# Designing a minibinder against a Tatumella nicotinic acetylcholine receptor beta subunit

The target is a Tatumella protein annotated as nicotinic acetylcholine receptor subunit beta, and the sequence used may be one domain of it.

Target sequence: MMEQHLEYSNAIAMLSREEAYSESFTTNERISERLERFRTGLVHIITEILPEHDTQKEYHWLSALLHLLEMTQIDLAKEIRRECEQ

The site is mostly helical. Target Ile12, Ile31, Phe38, Trp61, Leu65, Leu68 and Leu76 offer a long nonpolar surface, bordered by charged residues such as Arg34, Glu58 and Asp75. The binder is a 94-residue helical protein that meets it mainly with helices 2 and 4.

Starting binder: SSEIEEKFEEVEERLEDEDLSRSERIRALSALMLLGLYGGVIEDLEERGSERAGRLRERFLEELEEVMDPERDPDEIIERFEEIKSEMIEIFRE

Here is the predicted structure of the unmutated complex.
């Protein structure tokens, strides 16, 4: 519990919006930074916190959610790229 | 403080409850992941001046409560968030 709580705190900090960004950042730059931080936090949650358990129901949910989150990151990155090429 | 930040802190506090079941804990962590990505992006779009993003934030928060209910059908939840993703991308293109 205490060890899990500490790891949650670190992973949650990577997901938090509260990181300071440069005031000169465009919306696209903010979203790009958010995607990068999110990937790092997600990896920590999946690999270090969640795999301790055997519930197939929760693995099914997590698999579907992680796929959704990954596709969201890919689609947003594509839209950012599209705008840069215009 | 924004509604997204307030919800994030609320779910963080829920994770400190030692009586949470494993399923409830996983769903709360799922909500934090969604808040970090969807919540953050929607707020960035809202700060850009989009009223559509403001309405999407309200829908996002409503659907997020369903994520934290372990009895909700995962496929229905995913379908709802696929819709939210599509709207978010349409707003981004504005």
């Amino acid at each position: 519990m205490m060890e899990q709580h500490l790891e949650y705190s670190n992973a949650i900090a990577m997901l938090s919006r509260e990181e300071a960004y440069s005031e000169s950042f465009t919306t696209n730059e903010r979203i790009s930074e958010r995607l990068e931080r999110f990937r790092t936090g997600l990896v920590h949650i999946i690999t270090e916190i969640l795999p301790e358990h055997d519930t197939q129901k929760e693995y099914h949910w997590l698999s579907a959610l992680l796929h959704l989150l990954e596709m969201t990151q890919i689609d947003l990155a594509k839209e950012i790229r599209r705008e840069c090429e215009q | 403080s924004s509604e997204i930040e307030e919800k994030f802190e609320e779910v963080e506090e829920r994770l400190e409850d030692e009586d949470l079941s494993r399923s409830e804990r996983i769903r709360a962590l799922s909500a934090l992941m969604l808040l970090g990505l969807y919540g953050g992006v929607i707020e960035d779009l809202e700060e850009r001046g989009s009223e559509r993003a403001g309405r999407l934030r309200e829908r996002f928060l409503e659907e997020l409560e369903e994520v934290m209910d372990p009895e909700r059908d995962p496929d229905e939840i995913i379908e709802r968030f696929e819709e939210i993703k599509s709207e978010m991308i349409e707003i981004f293109r504005e």

All structures and binding effects here are computed, and only experiments could confirm them. Each candidate carries one or two replacements and is made from, and compared with, the incumbent, meaning the best design so far.

Candidate 1. Met33 to Leu changes a helix 2 residue that lies against target Phe38, Leu42, Ile45 and Leu69. The candidate ranks about level with the starting design, which remains the incumbent. Leucine reaches the same residues, so in this pose either nonpolar side chain seems to serve.

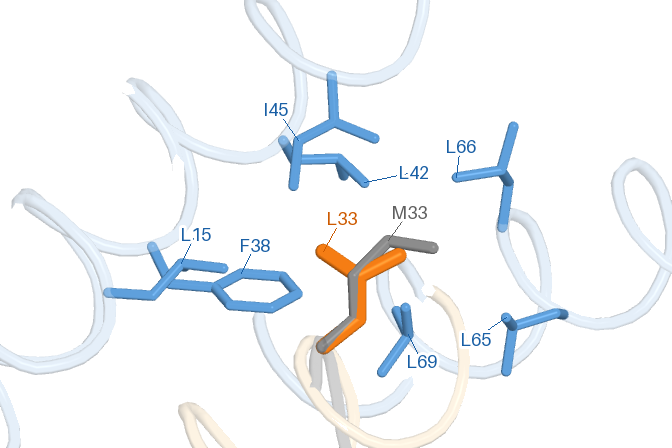
Met33 to Leu near target Phe38, Leu42, Ile45 and Leu69, with the old side chain in gray, the new one in orange and target residues in blue. The close-ups each come from a single predicted structure, whose polar contacts are dashed; a bond that most other predictions lack is treated as absent in the text.

Candidate 2. Ser30 to Leu replaces a small helix 2 residue that touches target Trp61 and hydrogen-bonds to it. The modelled interface improves, making this the incumbent. Leucine gives up the hydrogen bond but contacts target Trp61, Leu62, Leu65 and Leu66. Covering this nonpolar patch probably outweighs the lost bond.

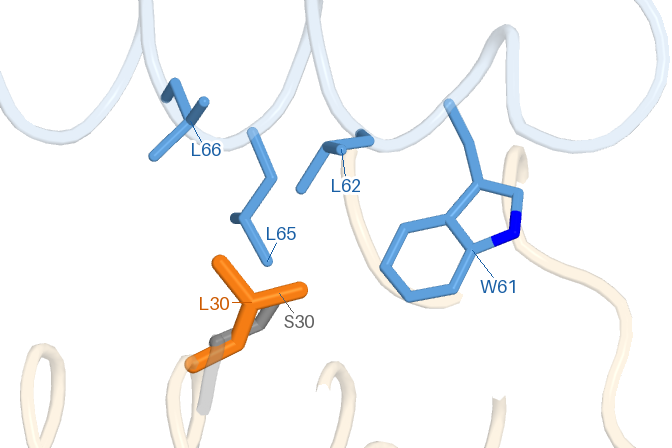
Ser30 to Leu beside target Trp61, Leu62, Leu65 and Leu66.

Candidate 3. Leu37 to Met is paired with Phe92 to Tyr. Leu37, in helix 2, touches target Phe38, Leu69, Thr72 and Gln73, while Phe92, in helix 4, rests on target Asn28, Ile31, Glu79, Ile80 and Glu83. The pair is predicted to weaken binding and is dropped. Methionine loses target Leu69, and tyrosine keeps most of the packing while hydrogen-bonding to target Asn28 and Glu83. Poorer packing at 37 or the cost of desolvating a hydroxyl at 92 could be responsible.

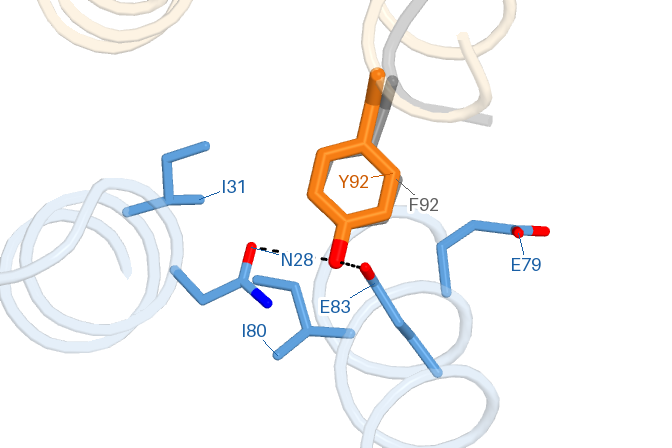
Phe92 to Tyr among target Asn28, Ile31, Glu79, Ile80 and Glu83.

Candidate 4. Leu32 to Ile alters a helix 2 contact with target Ile12. The ranking hardly moves, and the incumbent stays. Isoleucine meets the same residue, suggesting that branching matters little here.

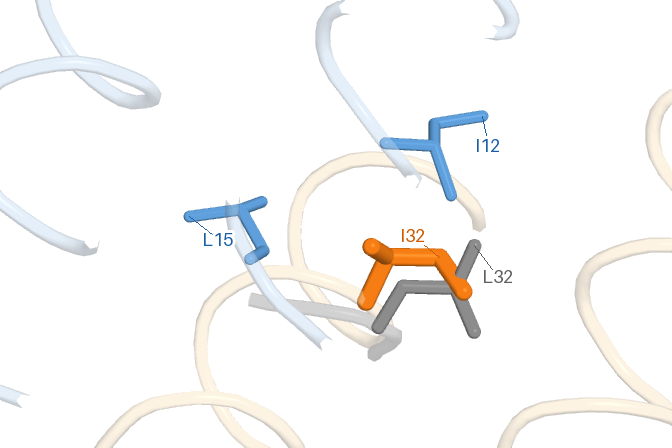
Leu32 to Ile near target Ile12 and Leu15.

Candidate 5. Glu16 to Arg reverses a charge in helix 1, where the glutamate only grazes target His5. Predicted binding is essentially unchanged, so Glu16 is retained. Arginine is equally peripheral, which probably leaves its charge little to act on.

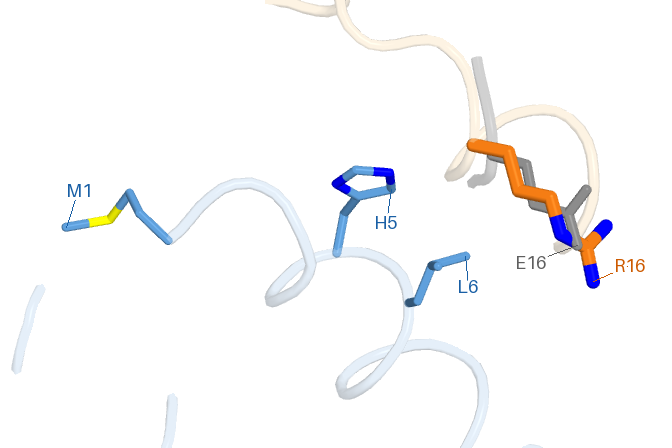
Glu16 to Arg near target Met1, His5 and Leu6.

Candidate 6. Leu30 to Ser comes with Leu37 to Gly. Leu30 covers target Trp61, Leu62, Leu65 and Leu66, and Leu37 contacts target Phe38, Leu69, Thr72 and Gln73. This candidate ranks better, and both replacements are carried forward. Ser30 regains its hydrogen bond to target Trp61, Gly37 scarcely reaches the target, and the binder shifts its pose. Binder Glu12 now forms a salt bridge with target Arg17, and binder Arg22 hydrogen-bonds to the backbone of target Ile49. Because this design differs from the lower-ranked start only by Gly37, the glycine is the likely source of the gain. Removing the side chain may let helix 2 settle differently, despite glycine's usual cost to helix stability.

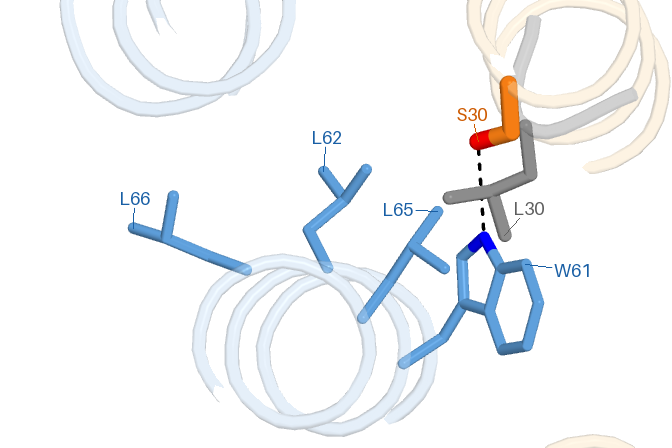
Leu30 to Ser beside target Trp61, Leu62, Leu65 and Leu66.

Candidate 7. Arg22 to Leu is combined with Phe81 to Leu. Arg22, early in helix 2, bonds to the backbone of target Ile49 and touches that residue and Pro51; Phe81, in helix 4, just brushes target Leu68. The two designs rank alike, and neither replacement is kept. Leu22 loses the hydrogen bond and meets target His53, while Leu81 sits against target Leu68. The effects may be small or may cancel.

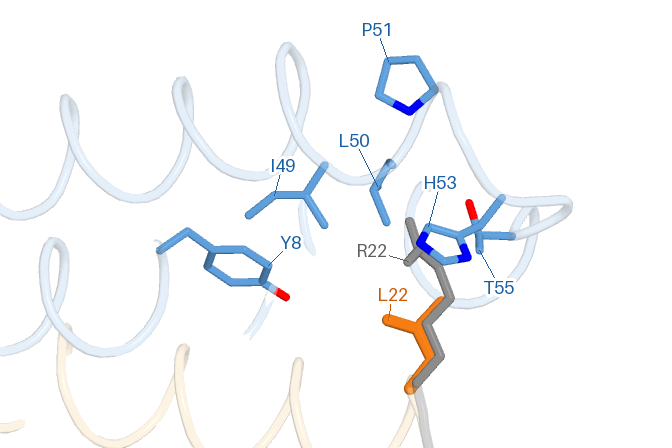
Arg22 to Leu near target Ile49, Pro51 and His53.

Candidate 8. Arg25 to Thr accompanies Phe92 to Glu. Arg25, in helix 2, has only a glancing contact with target Ser9, whereas Phe92 covers target Asn28, Ile31, Leu76, Glu79, Ile80 and Glu83. The design is predicted to bind more weakly and is set aside. Thr25 picks up target Tyr8. Glu92 keeps only the packing with target Leu76 and Glu79 and brings a negative charge close to target Glu83. Repulsion and lost packing are plausible causes, though the threonine's share is unknown.

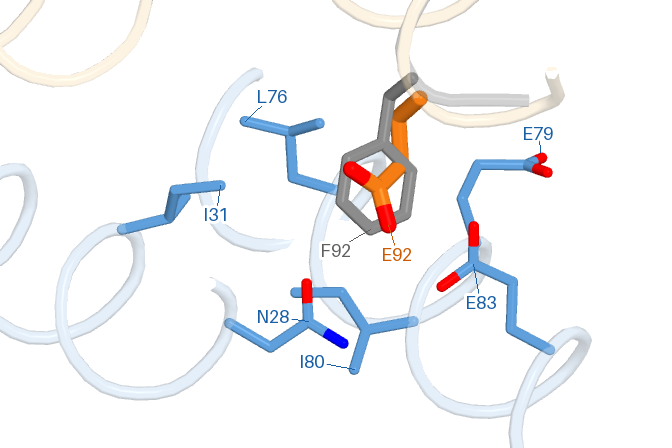
Phe92 to Glu among target Ile31, Leu76, Glu79, Ile80 and Glu83.

Candidate 9. Phe81 to Pro replaces the ring that lightly touches target Leu68. No clear change in rank follows, and the incumbent holds. Proline contacts target Leu65 and Leu68, but binder Glu12 loses its salt bridge. Proline usually strains a helix, so this tie says little about whether the binder would fold well.

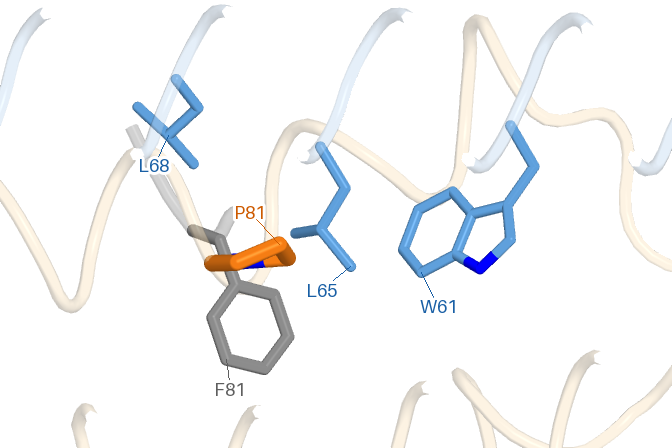
Phe81 to Pro near target Trp61, Leu65 and Leu68.

Candidate 10. Val41 to Trp enlarges a helix 2 residue lying against target Ile31, Arg34 and Leu35. The modelled interface is about as good as before, and valine stays. Tryptophan trades target Arg34 for Thr72 and Leu76, while binder Ile89 loses its contact with that same leucine. The ring may simply take over surface that was already covered.

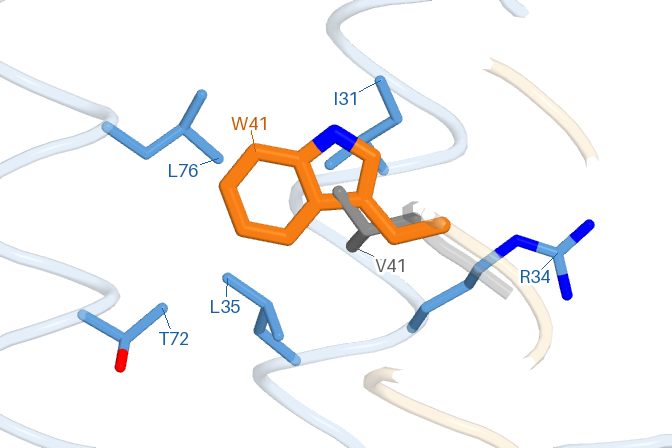
Val41 to Trp among target Ile31, Arg34, Leu35, Thr72 and Leu76.

Candidate 11. Met33 to Leu is tried in the shifted pose, where the methionine touches target Ile12, Phe38 and Gly41. The replacement is predicted to strengthen binding and enters the incumbent. Leucine preserves those contacts and adds target Leu42, so its branched shape probably fits this pocket more snugly. The same replacement was neutral in candidate 1, where the surroundings differed, which makes it worth revisiting a position after the pose changes.

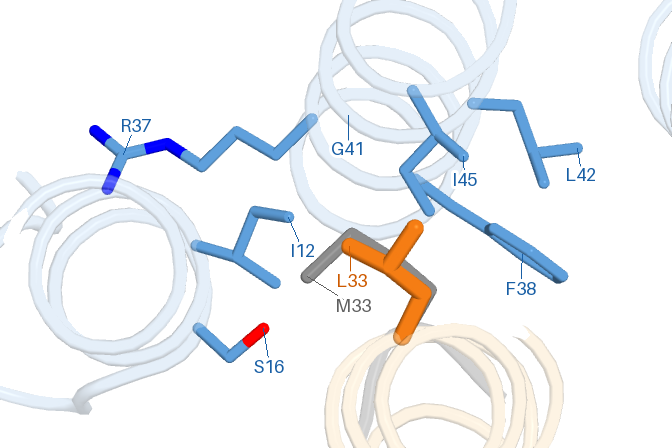
Met33 to Leu beside target Ile12, Phe38, Gly41 and Leu42.

Candidate 12. Glu12 to Pro is made together with Glu18 to Arg. Glu12, in helix 1, touches target Ala13 and pairs with target Arg17; Glu18, in the following loop, contacts target Met2. The result is a tie, leaving the incumbent in place. Proline barely reaches the target and arginine finds no lasting partner. New packing by binder Glu16, Leu29 and Leu32 may make up for the lost salt bridge.

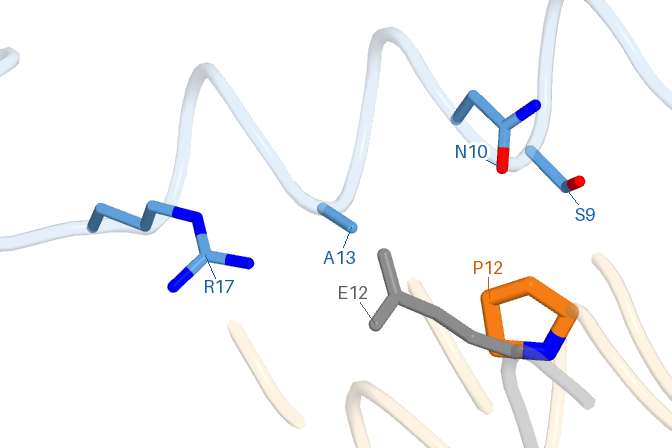
Glu12 to Pro near target Ser9, Asn10, Ala13 and Arg17.

Candidate 13. Ile77 to Val shortens a helix 4 residue resting on target Trp61. It ranks much the same and is not adopted. Valine still reaches the ring, so the extra carbon appears dispensable.

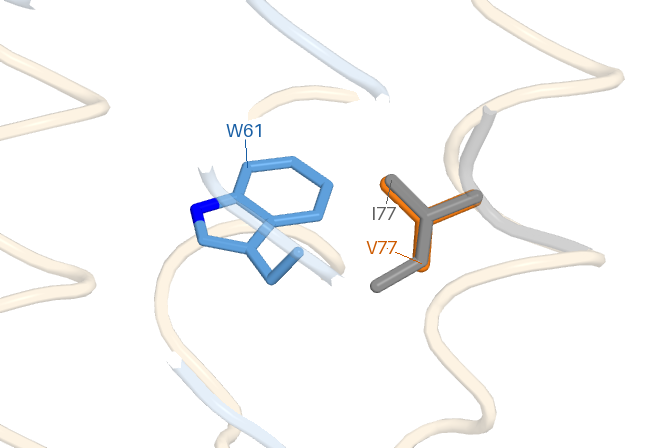
Ile77 to Val against target Trp61.

Candidate 14. Tyr38 to Phe is joined by Phe92 to His. Tyr38, in helix 2, contacts target Leu35, Phe38 and Thr72 and hydrogen-bonds to the threonine, while Phe92 spans the patch around target Ile31, Leu76 and Ile80. Predicted binding stays level, and the incumbent is unchanged. The new phenylalanine loses the hydrogen bond but adds target Leu68. Histidine packs only against target Leu76 yet hydrogen-bonds to target Asn28 and Glu83. Each position may be making a roughly even exchange.

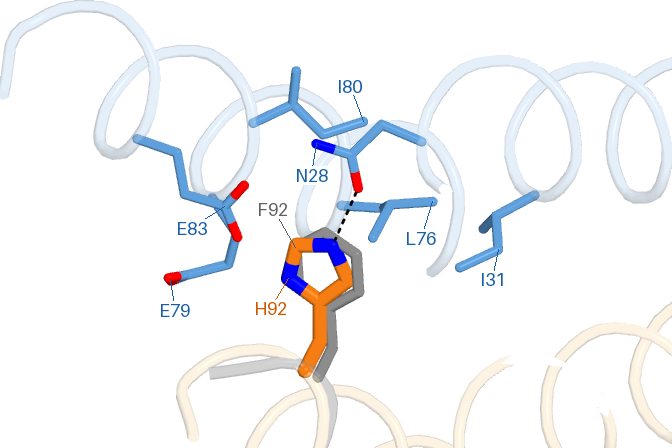
Phe92 to His among target Asn28, Leu76 and Glu83.

Candidate 15. Leu15 to Phe is paired with Lys85 to Asp. Leu15, in helix 1, touches target Ser9; Lys85, in helix 4, lies along target Leu68 and Thr72 and forms a salt bridge with target Asp75. The candidate ranks neither better nor worse and is not carried forward. Phe15 only skims target His5. Asp85 keeps the packing and hydrogen-bonds to target Thr72, but sits near the like charge of target Asp75. The contacts do not clearly explain why this charge reversal is tolerated.

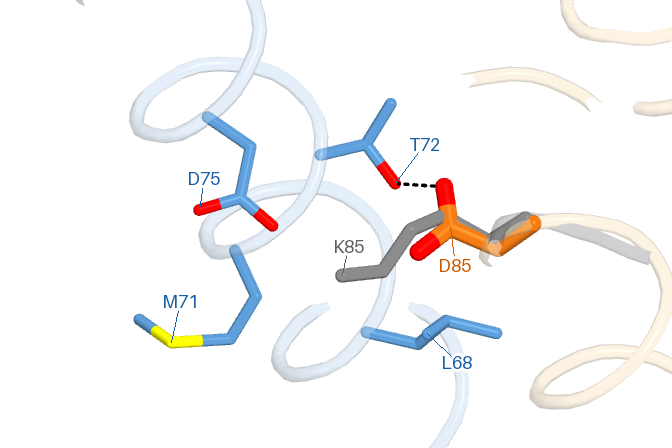
Lys85 to Asp near target Leu68, Thr72 and Asp75.

Candidate 16. Ile26 to Phe and Leu33 to Phe put aromatic rings on helix 2. Ile26 contacts target Glu58 and Leu62, and Leu33 sits among target Ile12, Phe38, Gly41 and Leu42. The modelled interface deteriorates, so both are discarded. Phe26 reaches target Ile45, Ile49 and Leu50 but leaves Leu62, while Phe33 gains target Ala11, Leu15 and Ile45 but leaves Ile12. Binder Phe8 and Glu12 lose contact with target Ala13. The added bulk may disturb the fit of neighboring helices, though neither ring can be singled out.

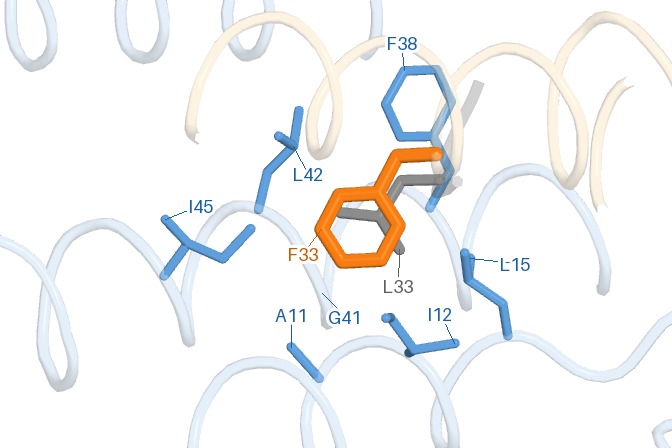
Leu33 to Phe among target Ile12, Leu15, Phe38, Leu42 and Ile45.

Candidate 17. Phe92 to His is tested alone, replacing the ring that covers target Asn28, Ile31, Leu76, Glu79, Ile80 and Glu83. The ranking is comparable, and phenylalanine stays. Histidine again touches target Leu76 and hydrogen-bonds to target Asn28 and Glu83. On this mixed surface, polar bonds seem able to compensate for reduced packing.

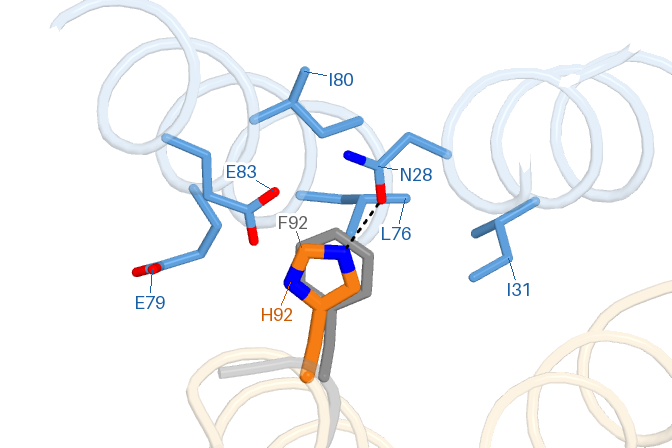
Phe92 to His alone, near target Asn28, Ile31, Leu76 and Glu83.

Candidate 18. Arg22 to Gln changes the residue that bonds to the backbone of target Ile49 and now touches target His53. There is no appreciable predicted effect, so arginine is kept. Glutamine makes only faint contact with target Leu50, Asp54 and Thr55. Together with candidate 7, this suggests that the backbone bond contributes little.

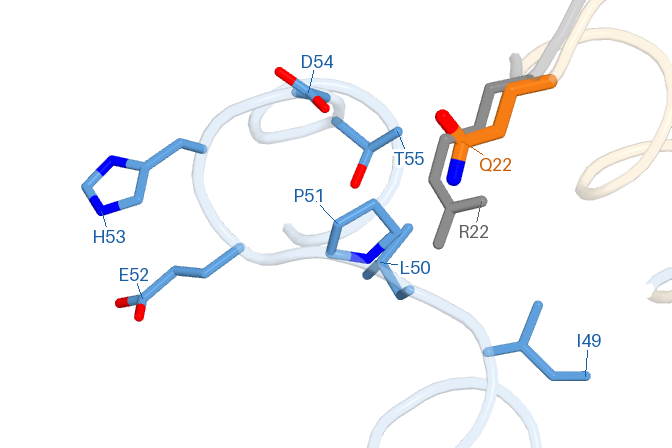
Arg22 to Gln near target Ile49, Leu50, His53, Asp54 and Thr55.

Candidate 19. Arg27 to Ile replaces a helix 2 residue that pairs with target Glu58 and leans on target Trp61. The candidate ranks on a par with the incumbent, which stands. Isoleucine keeps the tryptophan contact without the salt bridge, and binder Ile26 and Leu34 gain nonpolar contacts that may offset the loss.

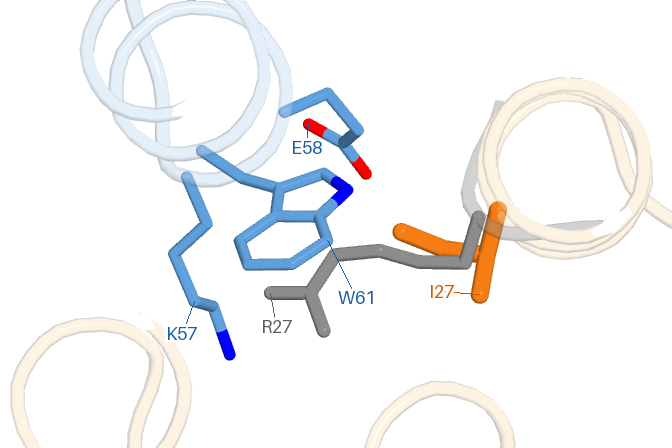
Arg27 to Ile near target Lys57, Glu58 and Trp61.

The best design overall is candidate 11. It differs from the start by Met33 to Leu and Leu37 to Gly, ranks far better, and has a confidently predicted interface.

Final binder: SSEIEEKFEEVEERLEDEDLSRSERIRALSALLLLGGYGGVIEDLEERGSERAGRLRERFLEELEEVMDPERDPDEIIERFEEIKSEMIEIFRE

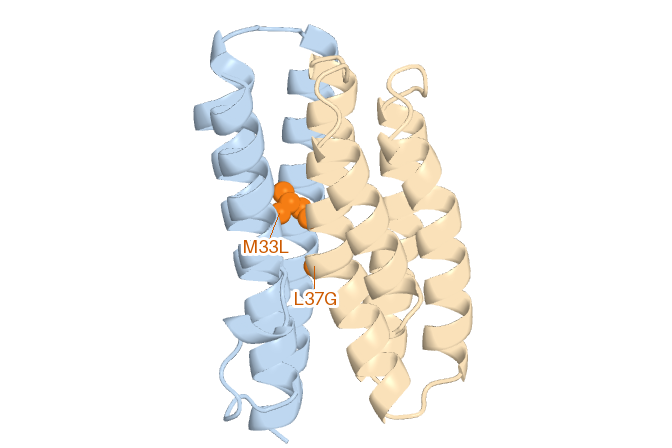
The final complex, with the target in pale blue, the binder in pale orange and side chains that differ from the start as orange spheres.

Against this target, the predictions favor a close-fitting helix 2, with glycine at binder position 37 and, in the resulting pose, leucine at 33 against target Ile12, Phe38, Gly41 and Leu42. At 30, leucine helps in the original pose, while the best design has serine bonded to target Trp61; leucine there is untested alongside Gly37.

The rest of the modelled interface rests largely on nonpolar packing. Binder Val67, Pro74, Ile77 and Ile78 gather around target Trp61, and binder Tyr38 and Val41 cover the region around target Leu35. Position 92 accepts phenylalanine or histidine beside target Leu76. Salt bridges from binder 12, 27 and 85 border this surface, but each can be lost in a design that ranks about the same.

The combinations the predictions disfavor are phenylalanines at both 26 and 33, Met37 with Tyr92, and Thr25 with Glu92, which places an acid beside target Glu83. Extra contacts alone do not ensure tighter predicted binding, and the clearest gains come from how well helix 2 fits the target.